Scientist: The target is a steroid delta-isomerase from Propionibacteriales: MPTRDQVEATVRQYVDAVGRQDLDATVALFAELARQEDPVGTPPNVGREAIRAFFTRANGVPFTTTLTGPLLVTGDHAAVHFTIEVDTGRAEPMVVRVIDLIRVDEDGLIADLRAVVDAG
The starting binder is this nanobody: QVQLQESGGGLVQAGGSLRLSCAASGYTVERLITGWYRQAPGKEREFVAAITLFGLTFYADSVKGRFTISRDNAKNTVYLQMNSLKPEDTAVYYCAARKYSSYEYDYWGQGTQVTVSS

Predicted complex (target, then binder):
């Protein structure tokens, strides 16, 4: 069982790395066989190669992230709320609201991630 | 209210190509998961491809490597480039979209017929 502090640190590092569009830092936070359903209702990415491909594509669009709600932790699970401001080529950036449900493993790595996304 | 209008269907020989277009109105297309479904006579409607706001794409196994979905935000339009067409690709193709807050594809076009002759 990861500690509460490990879970919180991993999740905060994840949102920060994603917002910096730091591909290597982002992928390094995932377990080898991690499952990422992002957003929920789409086919999951399983394993670091699939997850790297996902972020390679996502990082092709400029965006920033901002933590916007409490980070909630129960055992090895966390729920984190953040917004993404995305430059989609329109006059104003698009604000996307996200809650990630994340499970962290004994090594402090993300083992499961499910993204609840609202793009307006 | 989101409205979707398909175009680009038709008759084509096996091995040929077609590009379908799905023009969206009433909503900015990048705020949607937009995709294509198809239905052959007597069969259930099946998923073909989808594209998300970050340009992430998903494909049914039967079309991977042959079909490419893309989006042009300026034209508020999603495209399905269909190459190496086979007779089994014959179907009515529907553009479908969902908001990220919905689990369901709530918005559908009228469909466009694609017929692939051998």
């Amino acid at each position: 069982m990861p500690t509460r502090d490990q879970v919180e640190a991993t999740v905060r590092q994840y949102v920060d790395a994603v917002g910096r569009q730091d591909l290597d830092a982002t992928v390094a936070l995932f377990a080898e066989l991690a499952r990422q359903e992002d957003p929920v209702g789409t086919p999951p990415n399983v394993g670091r190669e699939a997850i790297r491909a996902f972020f390679t594509r996502a990082n092709g669009v400029p965006f920033t992230t901002t933590l916007t709600g409490p980070l909630l932790v129960t055992g090895d699970h966390a729920a984190v709320h953040f917004t993404i401001e995305v430059d989609t080529g329109r006059a104003e950036p698009m604000v996307v609201r996200v809650i990630d449900l994340i499970r962290v493993d004994e090594d402090g790595l993300i083992a499961d991630l499910r993204a609840v996304v609202d793009a307006g | 209210q989101v409205q979707l209008q398909e175009s680009g269907g038709g008759l084509v020989q096996a091995g040929g190509s077609l590009r379908l277009s799905c023009a969206a109105s009433g909503y900015t297309v990048e705020r949607l998961i937009t995709g294509w479904y198809r239905q052959a006579p007597g069969k259930e409607r099946e998923f073909v491809a989808a594209i998300t706001l970050f340009g992430l794409t998903f494909y049914a196994d039967s079309v991977k490597g042959r079909f490419t979905i893309s989006r042009d935000n300026a034209k508020n339009t999603v495209y399905l480039q269909m190459n190496s067409l086979k007779p089994e690709d014959t179907a009515v193709y529907y553009c479908a979209a969902r908001k990220y807050s919905s689990y369901e594809y709530d918005y559908w076009g009228q469909g466009t017929q694609v017929t692939v002759s051998s």
Where does it sit?

Colleague: Every structure and outcome here is predicted, and nothing is measured. Numbering is sequential along each chain, not by an antibody scheme. The binder's CDR2 loop sets Phe54 against a hydrophobic patch formed by target Ala58, Phe63, Ile84 and Val86. CDR1 meets target Thr88, Arg90 and Met94, along with the terminal Ala119 and Gly120, while binder framework residues Asn73 and Asn76 hydrogen-bond to that same arginine. CDR3 lies against target Pro39, Val40, Gly41, Val117 and Ala119. Each variant is compared with the working design, meaning the best so far.

Scientist: What does Tyr27→Glu/Leu53→Ile do?

Colleague: The modelled interaction gets much weaker. In CDR1, Tyr27 hydrogen-bonds to the backbone of target Gly120, and in CDR2, Leu53 rests on target Met94 and Val96. Glutamate may be unwelcome near the target's terminal carboxylate, and isoleucine branches differently, but the variant has no reliable pose to show either effect.

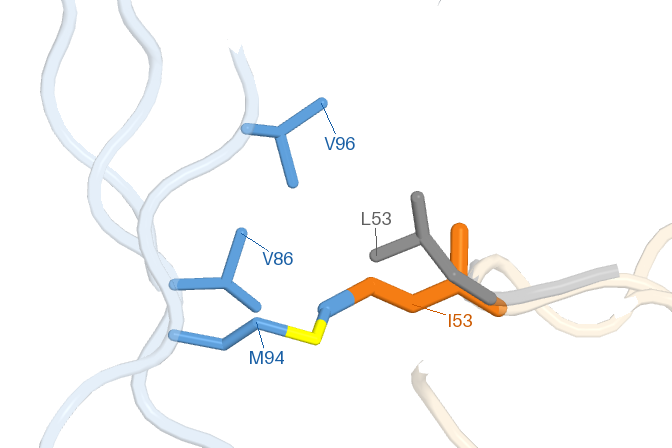
Leu53→Ile beside target Val86, Met94 and Val96, with the old side chain gray, the new one orange and target residues blue. Only one of the repeated predictions is pictured each time, with dashes for its possible hydrogen bonds; the text counts only contacts that most of the models share.

Scientist: And Phe54→Tyr/Phe58→Leu, in CDR2?

Colleague: That is expected to hurt badly, and the binder's placement becomes uncertain. Tyrosine would bring a hydroxyl into the hydrophobic patch around target Phe63, perhaps without a partner. Leucine also replaces the ring lying on target Thr42 and Pro43, so either mutation could be responsible.

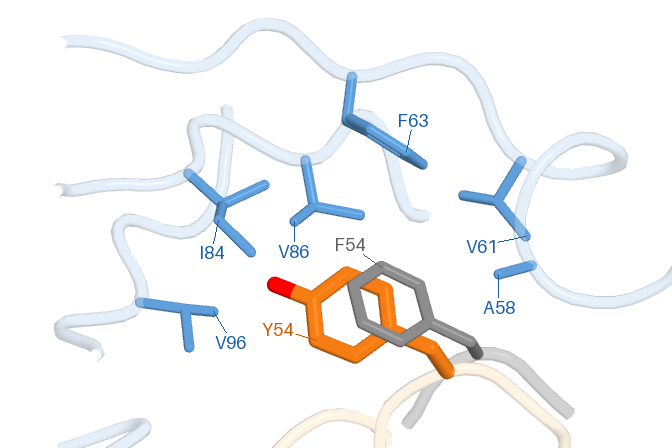
Phe54→Tyr, overlaid on the earlier pose, among target Ala58, Phe63, Ile84 and Val86.

Scientist: How about Tyr27→Thr/Arg98→Tyr?

Colleague: The modelled interface deteriorates sharply, leaving no dependable arrangement. Threonine is probably too short to reach target Gly120 as tyrosine does. Arg98 in CDR3 only grazes target Val40 and Gly41, though it might support its own loop.

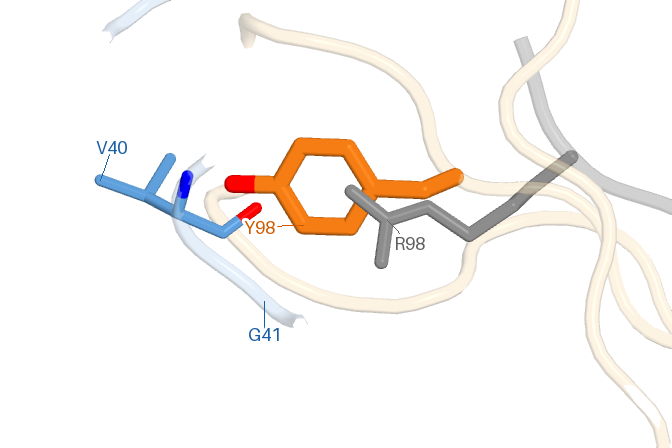
Arg98→Tyr near target Val40 and Gly41.

Scientist: What comes of Tyr27→Asp/Leu53→Asn/Arg98→Gln?

Colleague: It is expected to be a far weaker binder. The new contacts cannot be read with confidence. Besides replacing the same tyrosine and arginine, it offers a polar amide to target Met94 and Val96, which plausibly prefer leucine's hydrocarbon.

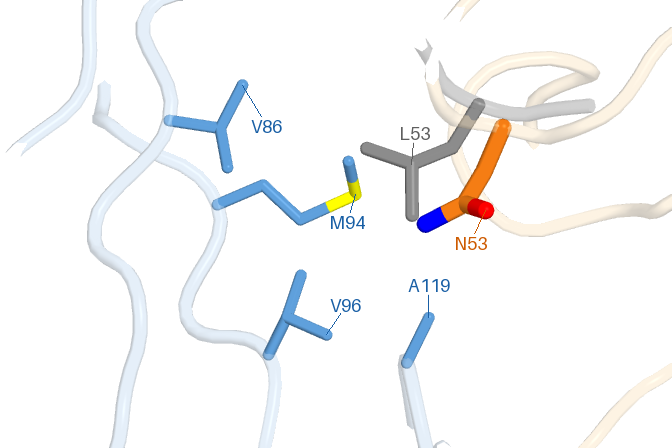
Leu53→Asn, overlaid on the earlier pose, with target Val86, Met94, Val96 and Ala119.

Scientist: And Glu30→Tyr/Phe58→Leu?

Colleague: The modelled interaction is much weaker, with no settled pose. Glu30 in CDR1 forms a salt bridge with target Arg90, hydrogen-bonds to target Thr88 and touches target Met94. Tyrosine cannot supply that charge, although the accompanying loss of the Phe58 ring clouds the attribution.

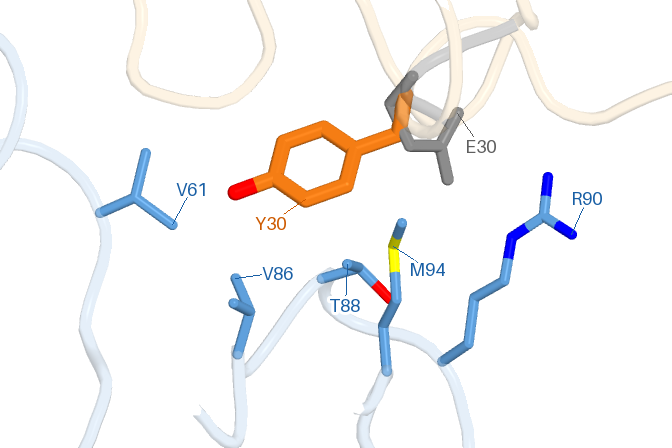
Glu30→Tyr beside target Thr88, Arg90 and Met94.

Scientist: What about Thr28→Asp/Ser101→Thr?

Colleague: The modelled interface improves, and this becomes the working design. Thr28 in CDR1 simply leans on target Arg90, whereas aspartate keeps that contact and adds a salt bridge. In CDR3, Ser101 only brushes target Val117, while threonine settles against target Asp118. Both charge pairing and the extra methyl group could contribute.

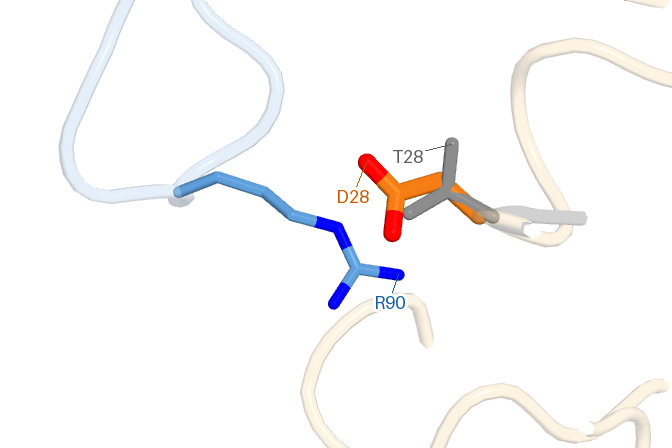
Thr28→Asp next to target Arg90.

Scientist: What happens with Thr52→Gln/Gly55→Asp/Leu56→Ile, all in CDR2?

Colleague: The modelled interaction gets stronger, so all three carry forward. Thr52 has no consistent partner, but the longer glutamine hydrogen-bonds to the backbone of target Asp38. Asp55 retains glycine's backbone hydrogen bond to target Arg57, and Ile56, like leucine, contacts target Phe54 and Arg57. Elsewhere, binder Arg31 gains packing against target Ala119, while Asp28 loses its hold on target Arg90 and Glu30 its hydrogen bond to target Thr88. Glutamine's reach may explain the net gain, but no variant isolates it.

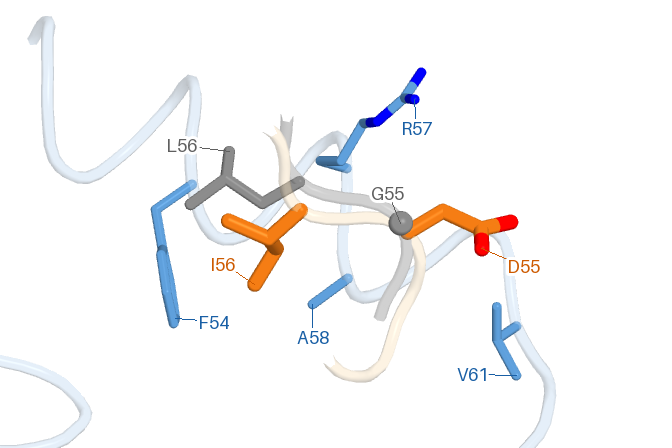
Gly55→Asp/Leu56→Ile with target Phe54, Arg57, Ala58 and Val61.

Scientist: And Glu30→Asn/Asp55→Arg?

Colleague: Predicted binding is about the same, so neither is kept. Asn30 touches target Thr88 and Met94 but gives up the salt bridge to target Arg90, which binder Asp28 takes over. Arg55 keeps its backbone bond, adds a hydrogen bond to the backbone of target Gly60 and meets target Val61. Gains and losses may cancel.

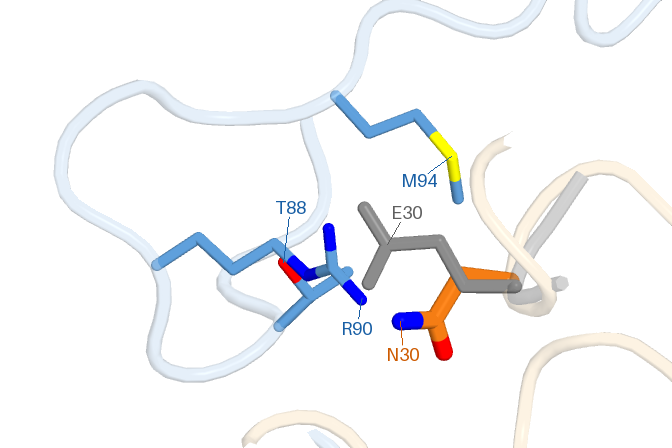
Glu30→Asn beside target Thr88, Arg90 and Met94.

Scientist: How does Arg31→Lys/Phe58→Gly fare?

Colleague: It is expected to hurt. Lysine preserves this CDR1 position's charge and its packing against target Met94 and Ala119, but loses arginine's hydrogen bond to the Ala119 backbone. Glycine abandons target Pro43, and binder Tyr100 slips off target Ala119. These losses may add up.

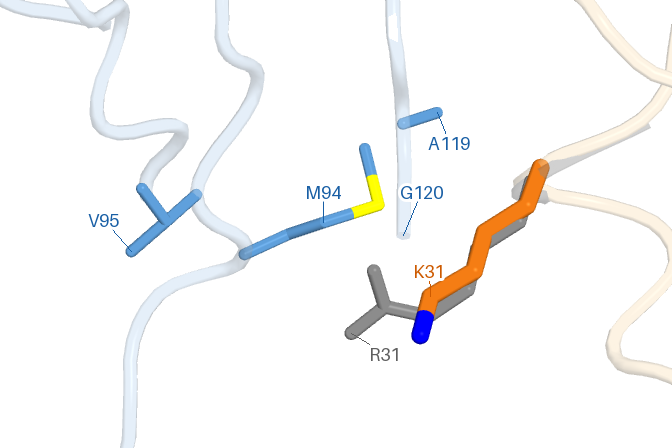
Arg31→Lys with target Met94, Val95, Ala119 and Gly120.

Scientist: What about Gln52→His/Phe58→Ser/Tyr103→Trp?

Colleague: The modelled interaction holds roughly level, and the working design stays. His52 loses the bond to target Asp38, Ser58 leaves target Pro43, and Trp103 in CDR3 keeps target Gly41 but not Val40. Meanwhile binder Asp28 and Glu30 recover their bonds to target Arg90 and Thr88, respectively, which may compensate.

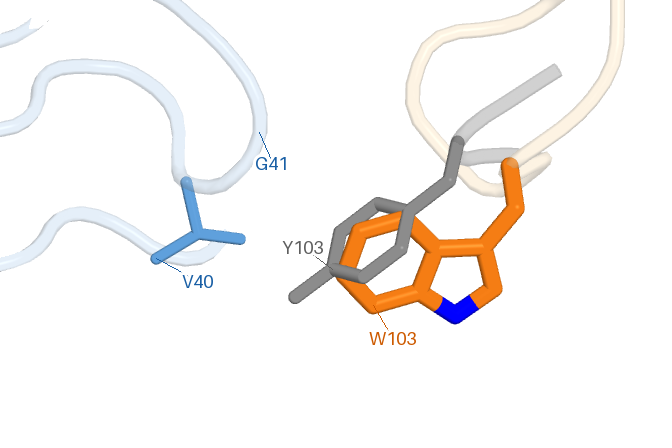
Tyr103→Trp beside target Val40 and Gly41.

Scientist: And Phe54→Trp/Asp55→Lys?

Colleague: Little change in binding is expected, and the pair is not adopted. Tryptophan covers the same hydrophobic target residues as phenylalanine, suggesting room for a larger ring. Lys55 keeps the bond to target Arg57, which uses the binder's backbone and so needs no particular charge. Binder Arg31 and Leu53 lose some packing without an evident net cost.

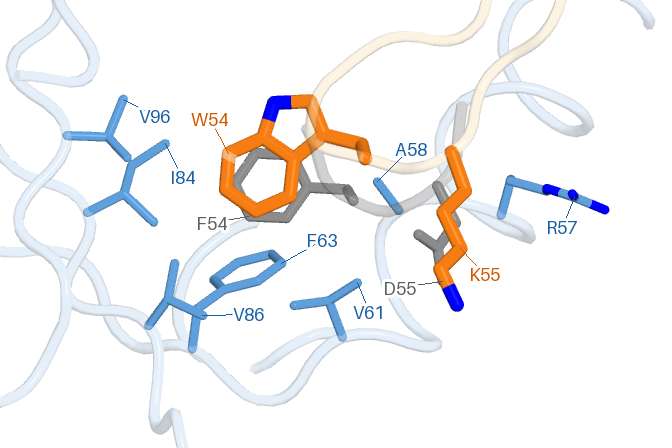
Phe54→Trp/Asp55→Lys among target Arg57, Ala58, Val61, Phe63, Ile84 and Val86.

Scientist: What does Arg31→Tyr/Ile33→Tyr do in CDR1?

Colleague: The modelled interface deteriorates severely, and the binder cannot be placed reliably. The arginine that bonds to target Ala119 is gone, and Ile33, which only skims target Pro39 and Thr42, becomes much bulkier. The rings may crowd the loop.

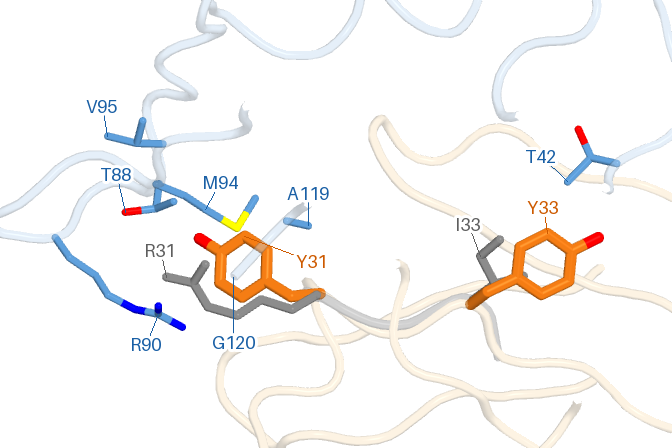
Arg31→Tyr/Ile33→Tyr, overlaid on the earlier pose, near target Thr42, Met94, Ala119 and Gly120.

Scientist: And Ile33→Val/Thr34→Val, in the same loop?

Colleague: This is expected to be a stronger binder, and both mutations join the working design. Their own contacts don't explain it: the old residues make little or none, and neither valine steadily touches the target. However, binder Asp28 regains its packing and salt bridge with target Arg90, and Glu30 its hydrogen bond to target Thr88, while Leu53 leaves target Met94. The valines might position CDR1 more favorably.

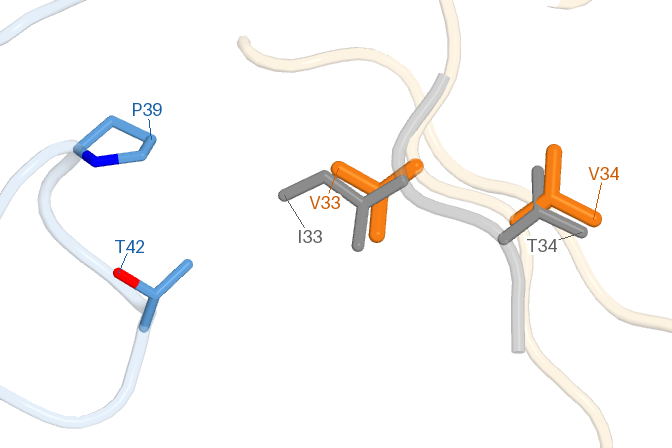
Ile33→Val/Thr34→Val with target Pro39 and Thr42.

Scientist: How about Arg31→Asn/Asp55→Leu/Arg98→Gly?

Colleague: The modelled interaction gets far weaker, with no trustworthy pose. Asparagine probably cannot span target Met94 and Ala119 as arginine does. Leucine replaces an aspartate lying by target Arg57 and Val61, and glycine may loosen CDR3. Their effects cannot be separated.

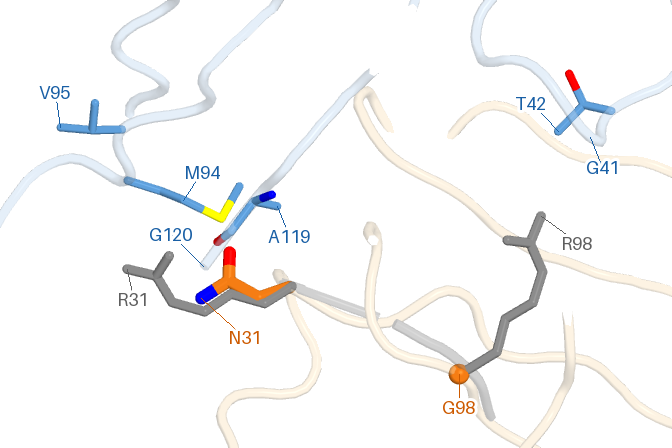
Arg31→Asn/Arg98→Gly, overlaid on the earlier pose, near target Gly41, Thr42, Met94 and Ala119.

Scientist: And Glu30→His/Thr101→Lys?

Colleague: That is expected to hurt greatly, and the new contacts are uncertain. Histidine removes an acid paired with target Arg90, but the earlier variant with asparagine here holds level, so charge loss alone is an incomplete explanation. A ring may fit poorly, as tyrosine might. Lysine could also be too long for threonine's place against target Asp118, despite the opposite charges.

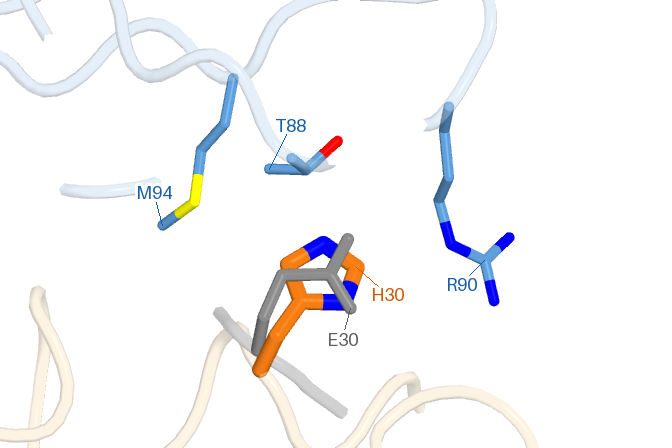
Glu30→His beside target Thr88, Arg90 and Met94.

Scientist: What comes of Phe58→Tyr/Tyr103→Glu?

Colleague: The modelled interface is about as good as before, so the working design stands. Tyr58 keeps target Pro43 and adds Thr42, while Glu103 loses tyrosine's contact with target Val40 and Gly41. Either these offset each other or the ring at 103 contributes modestly.

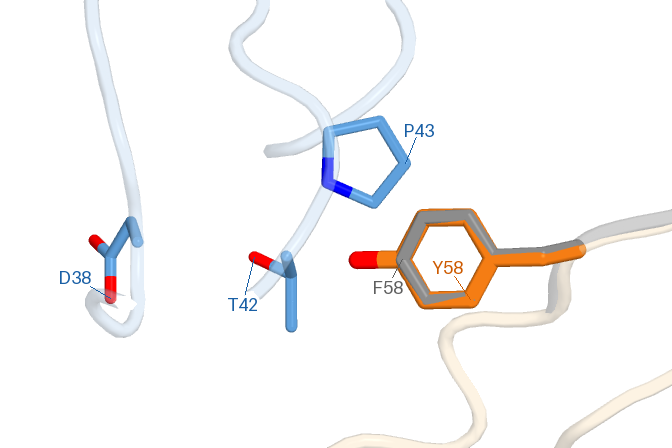
Phe58→Tyr with target Asp38, Thr42 and Pro43.

Scientist: And Thr57→Gln/Phe58→Asn/Tyr103→Asn?

Colleague: A weaker binder is expected. Gln57 in CDR2, like threonine, hardly reaches target Arg57. Asn58 only grazes target Pro43, and Asn103 leaves target Val40 and Gly41. Binder Asp55 trades contact with target Val61 for a salt bridge to target Arg57, which apparently cannot make up for removing both rings from the target loop.

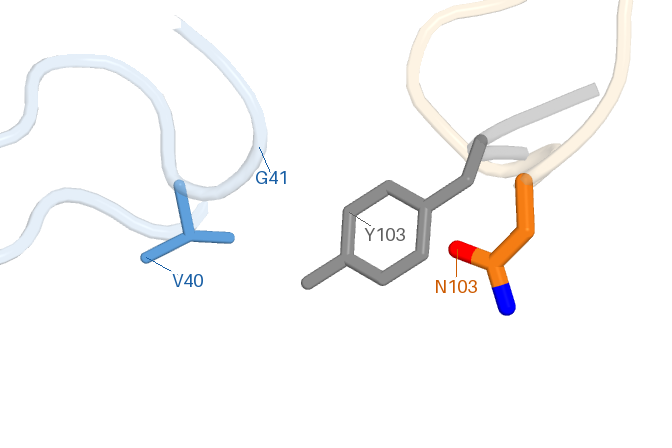
Tyr103→Asn near target Val40 and Gly41.

Scientist: What about Tyr100→His/Tyr103→Phe, in CDR3?

Colleague: The modelled interface deteriorates greatly. Tyr100 spans target Pro39, Val117 and Ala119, whereas histidine contacts Val117 and Asp118. Binder Leu53 also loses target Val96. Phe103 preserves its predecessor's contacts, so the smaller, more polar ring at 100 is the likelier cause, though it is not isolated.

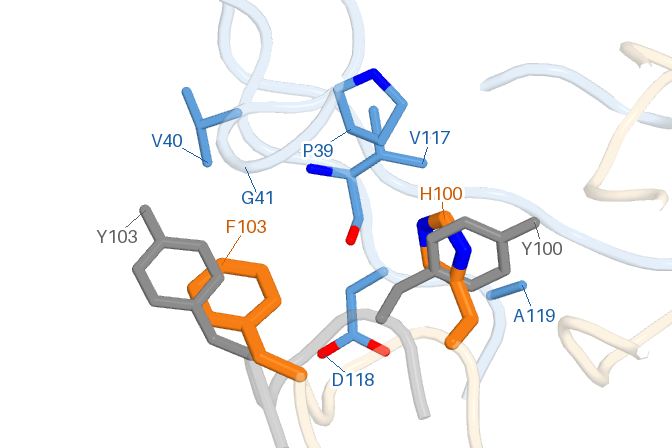
Tyr100→His/Tyr103→Phe with target Pro39, Val40, Gly41, Val117, Asp118 and Ala119.

Scientist: And Tyr27→Asn/Arg31→Met/Tyr103→Val?

Colleague: The modelled interaction becomes much weaker, and no clear pose emerges. Both side chains that hydrogen-bond to the backbone of target Ala119 and Gly120 are replaced: methionine lacks arginine's donors, and asparagine may fall short. Valine also offers less surface to target Val40 and Gly41.

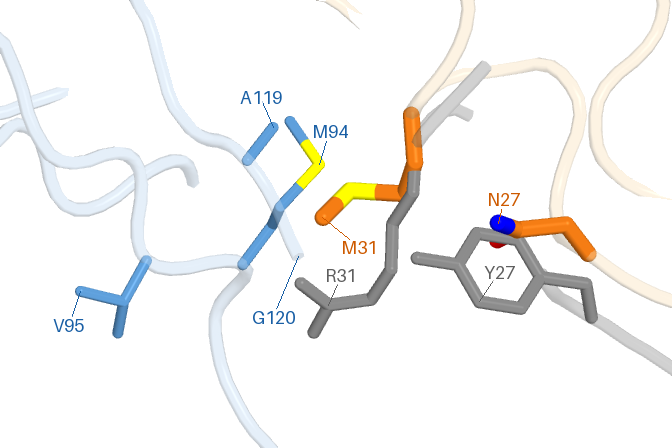
Tyr27→Asn/Arg31→Met beside target Met94, Val95, Ala119 and Gly120.

Scientist: Which design comes out best overall?

Colleague: The one carrying Thr28→Asp/Ile33→Val/Thr34→Val/Thr52→Gln/Gly55→Asp/Leu56→Ile/Ser101→Thr. It is expected to be a far stronger binder than the start, and its interface is confidently predicted. Its sequence is: QVQLQESGGGLVQAGGSLRLSCAASGYDVERLVVGWYRQAPGKEREFVAAIQLFDITFYADSVKGRFTISRDNAKNTVYLQMNSLKPEDTAVYYCAARKYTSYEYDYWGQGTQVTVSS

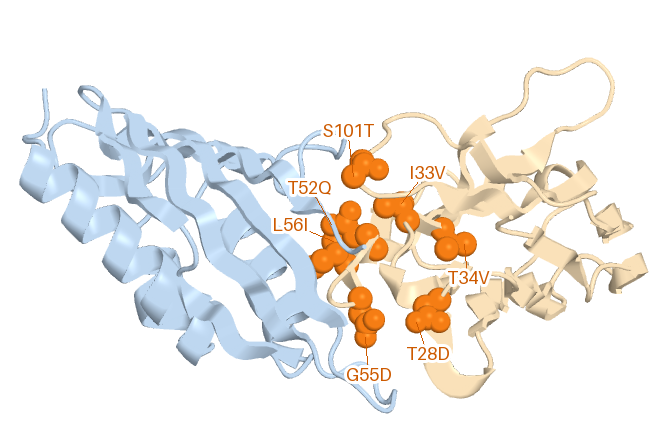
The whole final complex, with the target pale blue, the binder pale orange and side chains that differ from the start as orange spheres.

Scientist: So what does this target want from a binder?

Colleague: The predictions favor hydrophobic packing bordered by specific polar contacts. On the binder, that means a largely nonpolar aromatic at 54, phenylalanine or perhaps tryptophan, for the patch around target Phe63, with aliphatic neighbors at 53 and 56. Tyr100 spans target Pro39, Val117 and Ala119, and Thr101 meets target Asp118. Acids at 28 and 30, supported by Asn73 and Asn76, surround target Arg90, possibly helped indirectly by valines at 33 and 34. Tyr27 and Arg31 hydrogen-bond to the target's terminal backbone.

There appears to be more freedom at binder position 55, which takes either charge, and at 52, whose hydrogen bond is not a steady feature of the final interface. The ring at 58 or 103 can go in some combinations. The predictions argue against losing both, against replacing Tyr27, Arg31, Arg98 or Tyr100, and against rings at 30 or 33 or a hydroxyl on the ring at 54. Since every variant combines mutations, each of these preferences remains an inference.